Mutating a minibinder against a Comamonadaceae tail assembly chaperone

The target is a tail assembly chaperone from Comamonadaceae.

Target sequence: MTKLVIGKSTPKSFALKVEVPTPHGLDEVNFEARHLPSTVWAKMREQHAEAIGKTVQTLFDAARQEAEKAHAAEQKDKPVAAKKPAGKKTAAAAATDAVDVSDADAKEAAITALIKPVKESDIASLRARHSAELIVQIVTGWDLDEPLGVDALVDMCDSYPGAAEAVFKAYNETREGLRLGN

Starting binder sequence: GLSEDEAQEELEEREKRKIRRDFKKLAKRAKGFKQTLKDTLDEIRGMYGSSFDDVFDELEEEIDQ

Predicted structure:
């Protein structure tokens, strides 16, 4: 039993036993974890969820931007008559909004057909990296042979899909005193 | 001011509203990637205690729609 530390002093780090789900059962990794204040941990949780969402959105936006570029390049190479027949649409559009909507729908369909699928493997790799970047902020050591670092943690999270959740769950419970360890 | 219990509950409700908002944005952009969304939601759930299970259960059901 140690004395409580408060104020600007850094509280003692603590041992964090994590049971990582694998196809062969639970495998143990023993971390050394930072004692983070509850407000710091809450902010980190919020930032992690937001970062995943923003980066996934960026992947989808980039795929669409590439499709828009490809569509524009195709229009540049077409005969003038095949390009936007603005004169026809202007006269008909004033009388029938359905024609303008149909032309916009045709453009959207053409762009959508050019969107290369965002791969689930890219999203999984991204998620593994964001998880590793959070874990490296809460741990300072582990008992595995590899040196602790973001790339090693990415490998763990990518190799074992339940690893990050197991780390976070154990960290939460240990911080709250549900697992008393030294 | 609020009591300690009331302050904690208010912080949790703010966190739940943010989780709900942020995840729905992600789900809209990643429509059609149900397993990826479920895996992401489970990982985020691990960062919270069981008092947040209601928002995570709600979001998980919405993924299946």
């Amino acid at each position: 039993m140690t004395k409580l530390v408060i104020g600007k002093s850094t509280p003692k780090s603590f041992a964090l036993k994590v049971e990582v789900p694998t196809p062969h059962g639970l495998d143990e990794v023993n971390f050394e974890a930072r004692h983070l204040p509850s407000t710091v941990w809450a902010k980190m949780r919020e930032q992690h969820a937001e970062a995943i969402g923003k980066t996934v959105q960026t992947l989808f936006d980039a795929a669409r931007q590439e499709a828009e570029k490809a569509h524009a390049a195709e229009q540049k190479d077409k005969p003038v008559a095949a390009k936007k027949p603005a004169g026809k649409k202007t006269a008909a559009a004033a009388a029938t909004d359905a024609v303008d909507v149909s032309d916009a729908d045709a453009k959207e369909a053409a762009i959508t057909a050019l969107i290369k699928p965002v791969k689930e493997s890219d999203i999984a790799s991204l998620r593994a990296r964001h998880s590793a970047e959070l874990i490296v902020q809460i741990v300072t050591g582990w008992d595995l042979d590899e040196p602790l670092g973001v790339d090693a943690l990415v490998d763990m999270c990518d190799s074992y899909p339940g690893a990050a959740e197991a780390v976070f769950k154990a960290y939460n419970e240990t911080r709250e005193g549900l697992r008393l360890g030294n | 001011g609020l009591s300690e219990d009331e302050a904690q509950e208010e912080l949790e409700e703010r966190e739940k509203r943010k989780i709900r908002r942020d995840f729905k944005k992600l789900a809209k952009r990643a429509k059609g990637f149900k397993q990826t969304l479920k895996d992401t939601l489970d990982e985020i759930r691990g960062m919270y205690g069981s008092s947040f299970d209601d928002v995570f259960d709600e979001l998980e059901e919405e993924i299946d729609q």

None of these binders has been made or tested, and every structure and binding effect here is a prediction.

With the starting binder as the baseline, what does Met47→Gln do in its second helix?

Prediction: Computed binding goes down sharply. Met47 lies among the target's Trp41, Arg45, His48, Leu134 and Phe168, whereas the glutamine candidate cannot be placed reliably. A polar amide is probably a poor substitute for methionine in this largely nonpolar pocket.

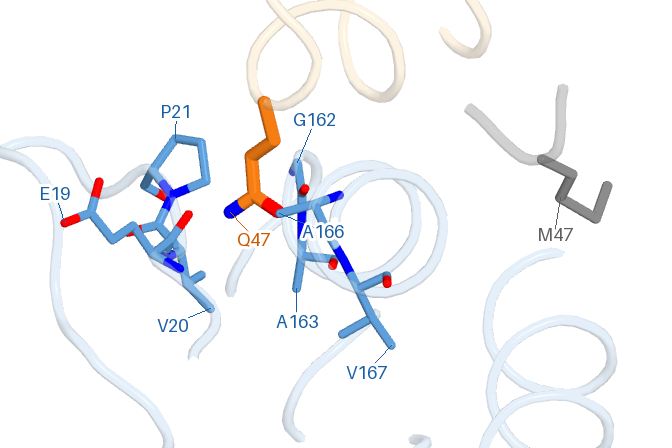
Met47→Gln overlaid on the baseline pose, with the old side chain gray, the new one orange and target residues, including Val20, Pro21, Ala163 and Val167, blue. Each close-up shows one of several predicted models, with close polar atoms joined by dashes; the discussion ignores those that don't recur across predictions.

How does the binder fare with Arg29→Ser/Asp42→Lys?

Prediction: It ranks worse, and its position on the target is uncertain. Arg29, in the first helix, touches target Gln57 and forms a salt bridge with Asp61, while Asp42, in the second, only grazes Glu165. Serine cannot keep that bridge, but either mutation could be responsible.

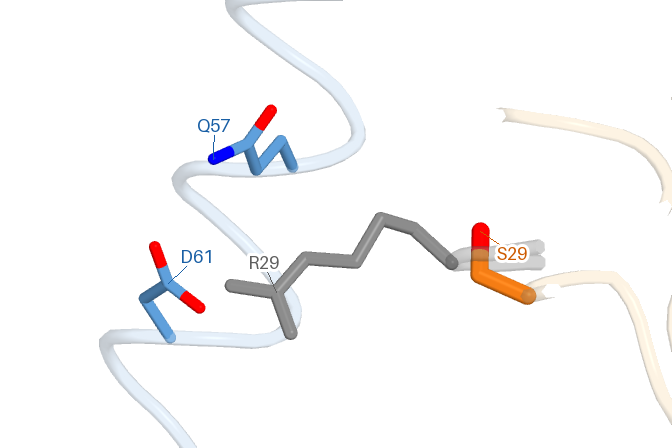
Arg29→Ser overlaid on the baseline pose, with target Gln57 and Asp61.

What follows from Leu26→Lys/Asp39→Gly, one mutation in each helix?

Prediction: The pair is predicted to destabilize the complex greatly, leaving no dependable binding geometry. In the baseline, Leu26 rests against target Val56 and Asp39 against Arg127. Lysine brings charge to a hydrophobic contact and glycine tends to loosen a helix, so both may contribute.

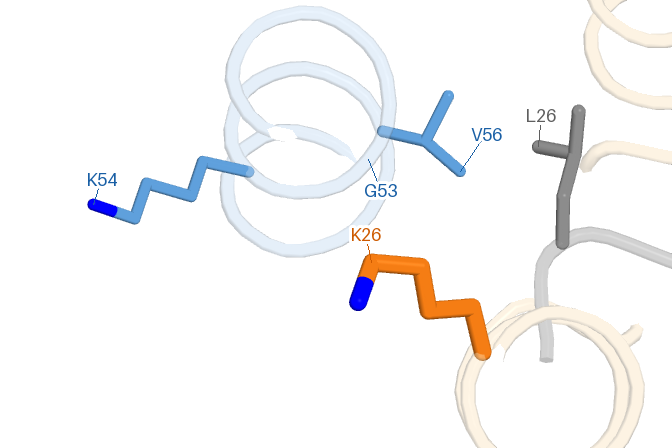
Leu26→Lys with target Gly53, Lys54 and Val56.

What is the effect of Asp42→Trp/Met47→His in the second helix?

Prediction: This candidate is computed to be highly unfavorable, and its placement is unresolved. Histidine is more rigid and polar than the methionine that fits beside target Leu134 and Phe168. That may matter more than losing Asp42's marginal contact with Glu165, though the bulky tryptophan could also interfere.

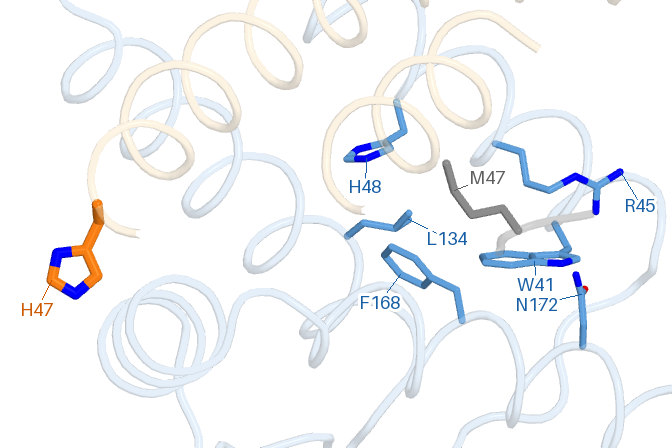
Met47→His overlaid on the baseline pose, with target Trp41, His48, Leu134 and Phe168.

How do the adjacent mutations Asp42→Gly/Glu43→Arg affect the complex?

Prediction: Computed binding goes down, with no trustworthy model of the new contacts. Glu43 forms a salt bridge with target Arg127, hydrogen-bonds to Ser131 and touches Ala164. An arginine here would face a like charge, and the neighboring glycine may weaken the helix.

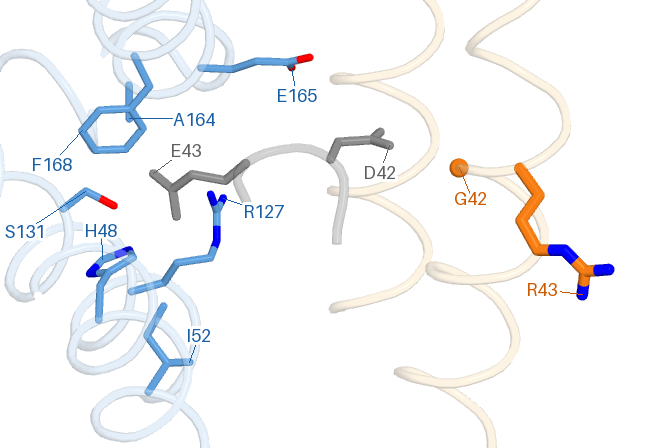
Asp42→Gly/Glu43→Arg overlaid on the baseline pose, with target Arg127, Ser131, Ala164 and Glu165.

What happens with Gly46→Gln, near the end of the second helix?

Prediction: The candidate ranks worse and has no well-defined pose. Gly46 comes close enough to target Lys169 for a hydrogen bond between their backbones. So close an approach may leave little room for a long side chain.

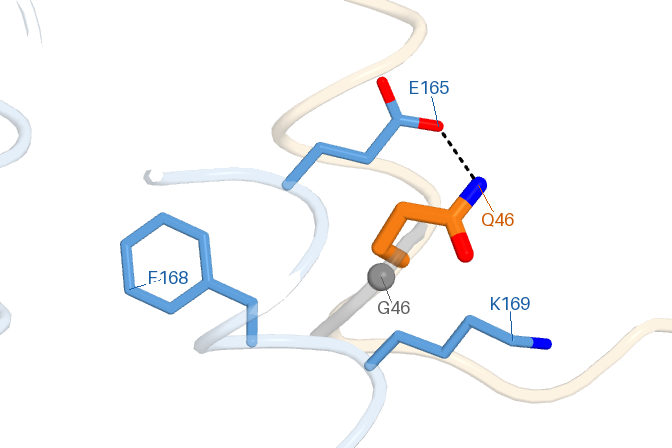
Gly46→Gln with target Glu165, Phe168 and Lys169.

How does Asp22→His/Ala30→Gln compare with the baseline?

Prediction: It is computed to be unfavorable, and where it would sit is unclear. Asp22, in the first helix, hardly reaches target Glu50, while Ala30, in the loop between the helices, lies against Phe60. Glutamine might crowd that ring, but its effect cannot be separated from the histidine's.

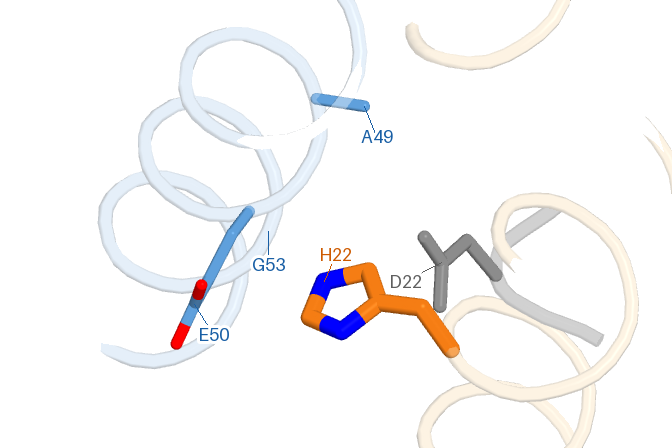
Asp22→His with target Ala49, Glu50 and Gly53.

What does Phe33→Val/Thr36→Lys do where the loop meets the second helix?

Prediction: The mutations are predicted to destabilize the complex, and no reliable arrangement emerges. Phe33 reaches target Phe60, Val118, Glu120 and Ile123, and Thr36 also touches Ile123. Valine may be too short for this patch, or lysine's charge may be unwelcome beside the isoleucine.

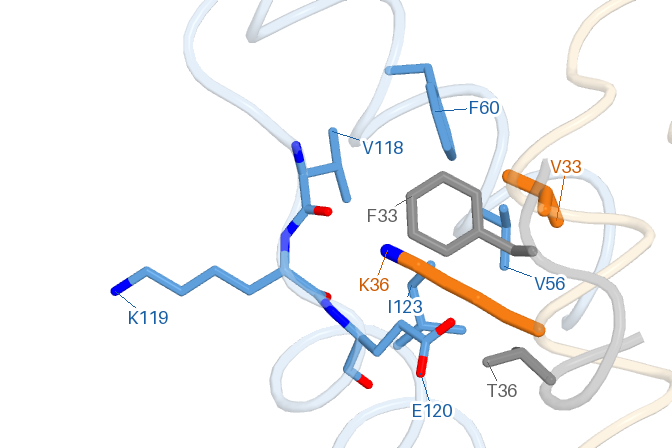
Phe33→Val/Thr36→Lys overlaid on the baseline pose, with target Phe60, Val118, Glu120 and Ile123.

What is the effect of Glu43→Phe in the second helix?

Prediction: Computed binding goes up sharply, and this candidate becomes the baseline. Glutamate's salt bridge to target Arg127 and hydrogen bond to Ser131 give way to a ring nestled among Ile52, Leu126, Arg127 and His130. The site seems to prefer a hydrophobic group to a charge, even one with a partner.

The binder also shifts. Its Asp5 now pairs with target Arg179, and its Leu11 meets Ser38 and Thr39. Meanwhile binder Phe33 and Thr36 leave target Ile123, and Phe33 also leaves Glu120.

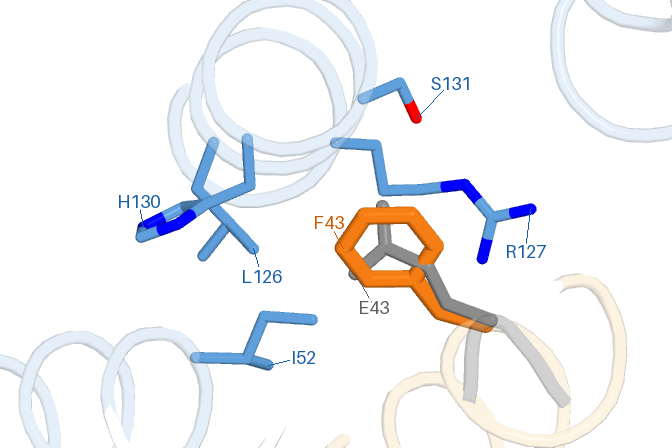
Glu43→Phe with the old binder overlaid on the new pose, showing target Ile52, Leu126, Arg127 and His130.

How does the binder respond to Arg29→Trp in the first helix?

Prediction: It ranks far worse, with no credible placement on the target. The contact with target Gln57 and salt bridge to Asp61 belonged to a flexible, charged side chain. A large, mostly nonpolar ring probably fits poorly against these polar residues.

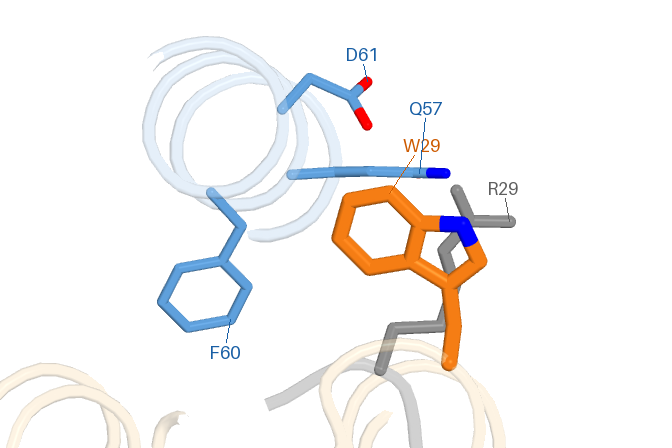
Arg29→Trp with target Gln57, Phe60 and Asp61.

What does Met47→Arg do to the complex?

Prediction: It is predicted to destabilize it. Methionine now contacts target His48, Ala49, Leu134 and Phe168, and its backbone hydrogen-bonds to Asn172. Arginine keeps the His48, Phe168 and Asn172 contacts and adds hydrogen bonds to His48 and Ser131, but gives up Ala49 and Leu134. Elsewhere, binder Asp5 loses its bridge to target Arg179. The new bonds apparently do not repay the cost of putting a charge in this pocket.

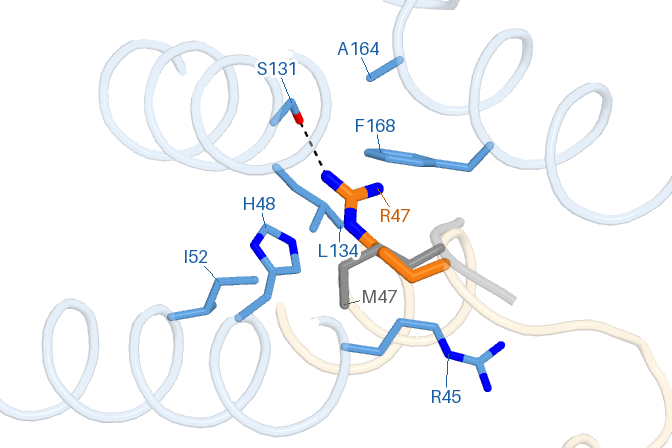
Met47→Arg with target His48, Ser131, Leu134 and Phe168.

What follows from Arg29→His/Gly46→Ser, one mutation in each helix?

Prediction: The pair is computed to be favorable and is carried into the baseline. His29 stays against target Gln57, although arginine's salt bridge to Asp61 is gone. Ser46 makes firmer contact with Glu165, which glycine only brushed. Serine may be small enough for this tight spot, and histidine polar enough for its own, but neither can be credited alone.

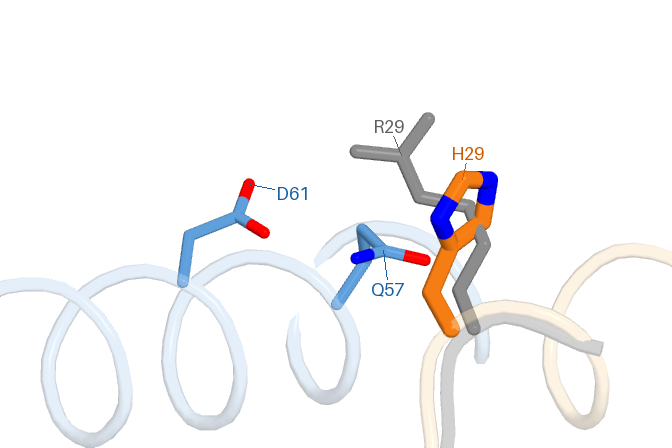
Arg29→His with target Gln57 and Asp61.

How does the binder fare with Lys18→Ser/Tyr48→Asn?

Prediction: Computed binding goes down. Lys18, in the first helix, lies along target Glu46 and forms a salt bridge with Glu50, whereas serine only hydrogen-bonds to Glu46. Just past the second helix, Tyr48's packing against target Arg45 becomes a hydrogen bond from asparagine. Binder Ile44 also moves from target Ile52 to Ala49. The shorter side chains may lose more in surface contact and charge pairing than their hydrogen bonds return.

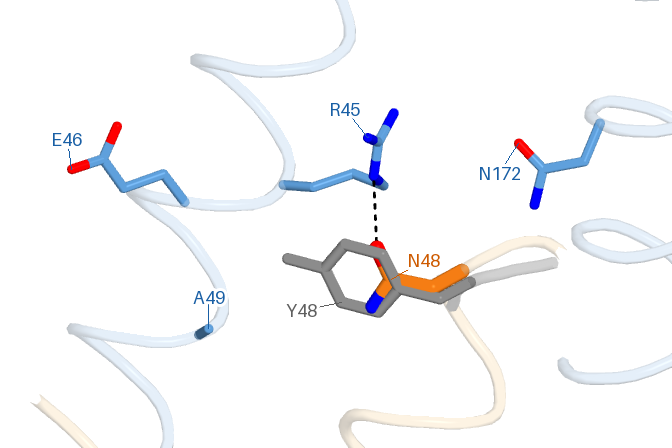
Tyr48→Asn with target Arg45, Glu46, Ala49 and Asn172.

What happens when Phe43→Glu is made in the current baseline?

Prediction: The candidate ranks far worse. Glutamate touches target Arg127 and hydrogen-bonds to His130, but loses the ring's contacts with Ile52 and Leu126. Binder Asp5 also parts from target Arg179, and binder His29 from Gln57, despite some new packing elsewhere. This reversal supports the idea that the site favors a nonpolar side chain.

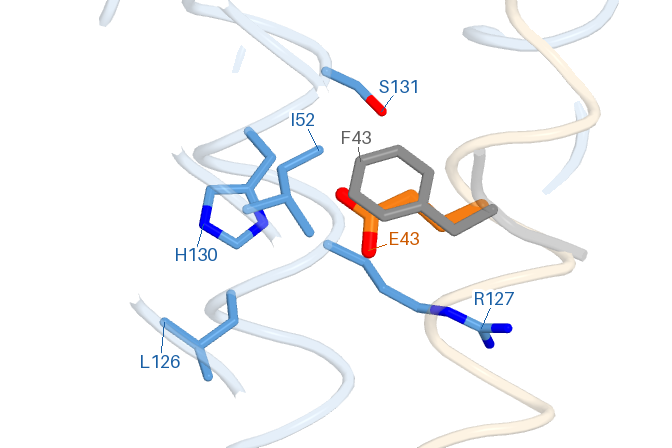
Phe43→Glu with target Ile52, Leu126, Arg127 and His130.

What is the effect of Phe33→Gln in the loop between the helices?

Prediction: It is predicted to stabilize the complex and joins the baseline. Phenylalanine touches target Phe60, Ala63, Ile115 and Val118. Glutamine keeps Phe60 and Ile115, adds Pro117, and hydrogen-bonds to the backbone of Lys116 and Val118. Nearby, binder His29 gains contact with target Phe60 and a hydrogen bond to Asp61, while binder Lys31 forms a salt bridge with target Glu108. A polar side chain that can still pack may suit this meeting of hydrophobic residues and exposed loop backbone.

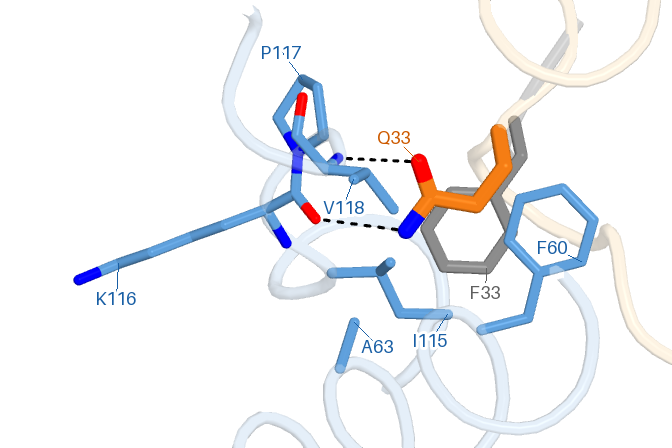
Phe33→Gln with target Phe60, Ile115, Lys116, Pro117 and Val118.

How does Leu26→Pro in the first helix compare with the baseline?

Prediction: It is computed to be strongly unfavorable. Leucine covers target Val56, Gln57 and Phe60, while proline scarcely reaches Gln57. Binder His29 also loses its packing against target Gln57 and Phe60. Proline removes a hydrophobic anchor and, lacking a backbone NH, probably distorts the helix as well.

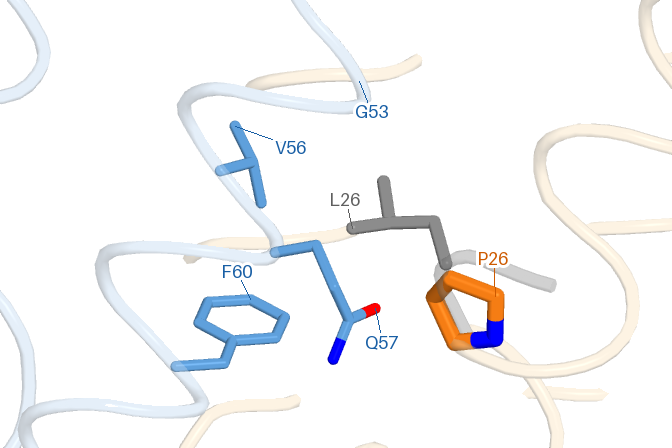
Leu26→Pro with target Gly53, Val56, Gln57 and Phe60.

What does Phe43→Ile do in the second helix?

Prediction: Computed binding is about unchanged, and the baseline keeps phenylalanine. Isoleucine touches target Arg127 but loses Ile52, Leu126 and His130, so the contacts alone do not explain the tie. Taken with the glutamate results, it suggests that being nonpolar matters more here than being aromatic.

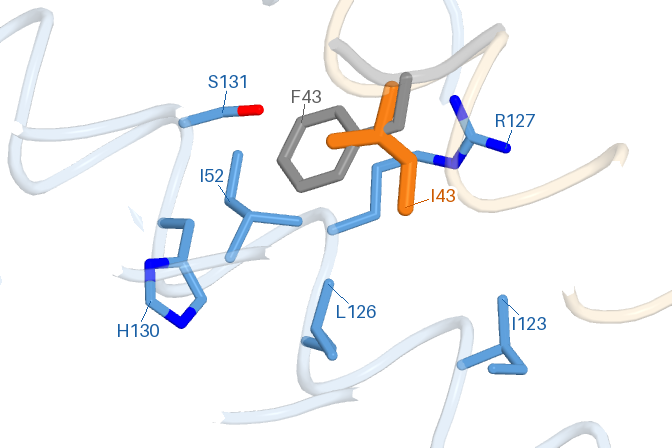
Phe43→Ile with target Ile52, Leu126, Arg127 and His130.

How does the binder respond to Gln33→His in the loop?

Prediction: It ranks about the same, and glutamine stays. Histidine holds on to target Phe60 and Ile115 but loses Pro117 and the hydrogen bonds to the Lys116 and Val118 backbone. Binder Thr36 also leaves target Ile123. Those hydrogen bonds thus appear dispensable, and what the two residues share, moderate size and polarity, may count for more.

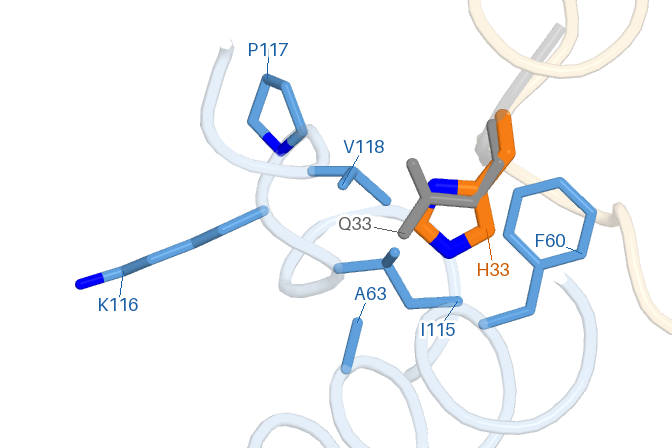
Gln33→His with target Phe60, Ile115, Lys116, Pro117 and Val118.

The best design overall carries Arg29→His/Phe33→Gln/Glu43→Phe/Gly46→Ser. It ranks far better than the starting binder, and its interface is modelled with confidence.

Final binder sequence: GLSEDEAQEELEEREKRKIRRDFKKLAKHAKGQKQTLKDTLDFIRSMYGSSFDDVFDELEEEIDQ

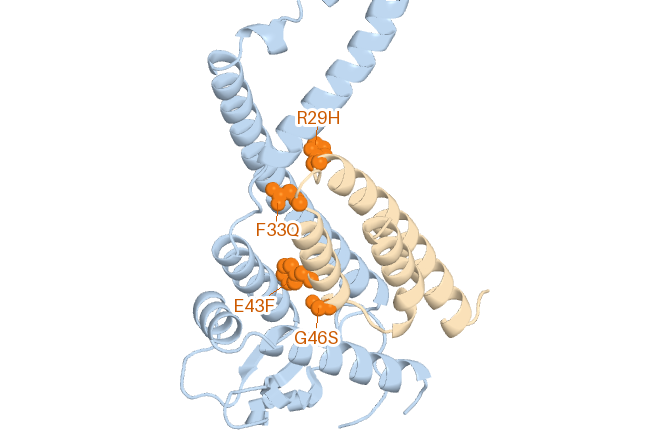
The whole final complex, with the target pale blue, the binder pale orange and the side chains that differ from the start as orange spheres.

Against this target, the predictions favor hydrophobic anchors with polar residues around them. Binder position 43 wants a nonpolar side chain, phenylalanine or isoleucine, beside target Arg127. Position 47 does best with methionine in the pocket at target His48, Leu134 and Phe168, and position 26 with leucine against target Val56, Gln57 and Phe60.

Around these anchors, the predictions favor glutamine or histidine at binder position 33, next to target Phe60 and Ile115. Histidine at 29, facing target Gln57 and Asp61, and a small serine at 46, against target Glu165, are supported only as a pair. Binder Lys18 and Tyr48, beside target Glu46 and Arg45 respectively, seem worth keeping, though they too were changed only together.

The predictions argue against charge at binder position 43, polar or charged replacements at 47, proline at 26, tryptophan at 29 and a long side chain at 46. At the anchors, a salt bridge or an extra hydrogen bond is not predicted to make up for lost hydrophobic character.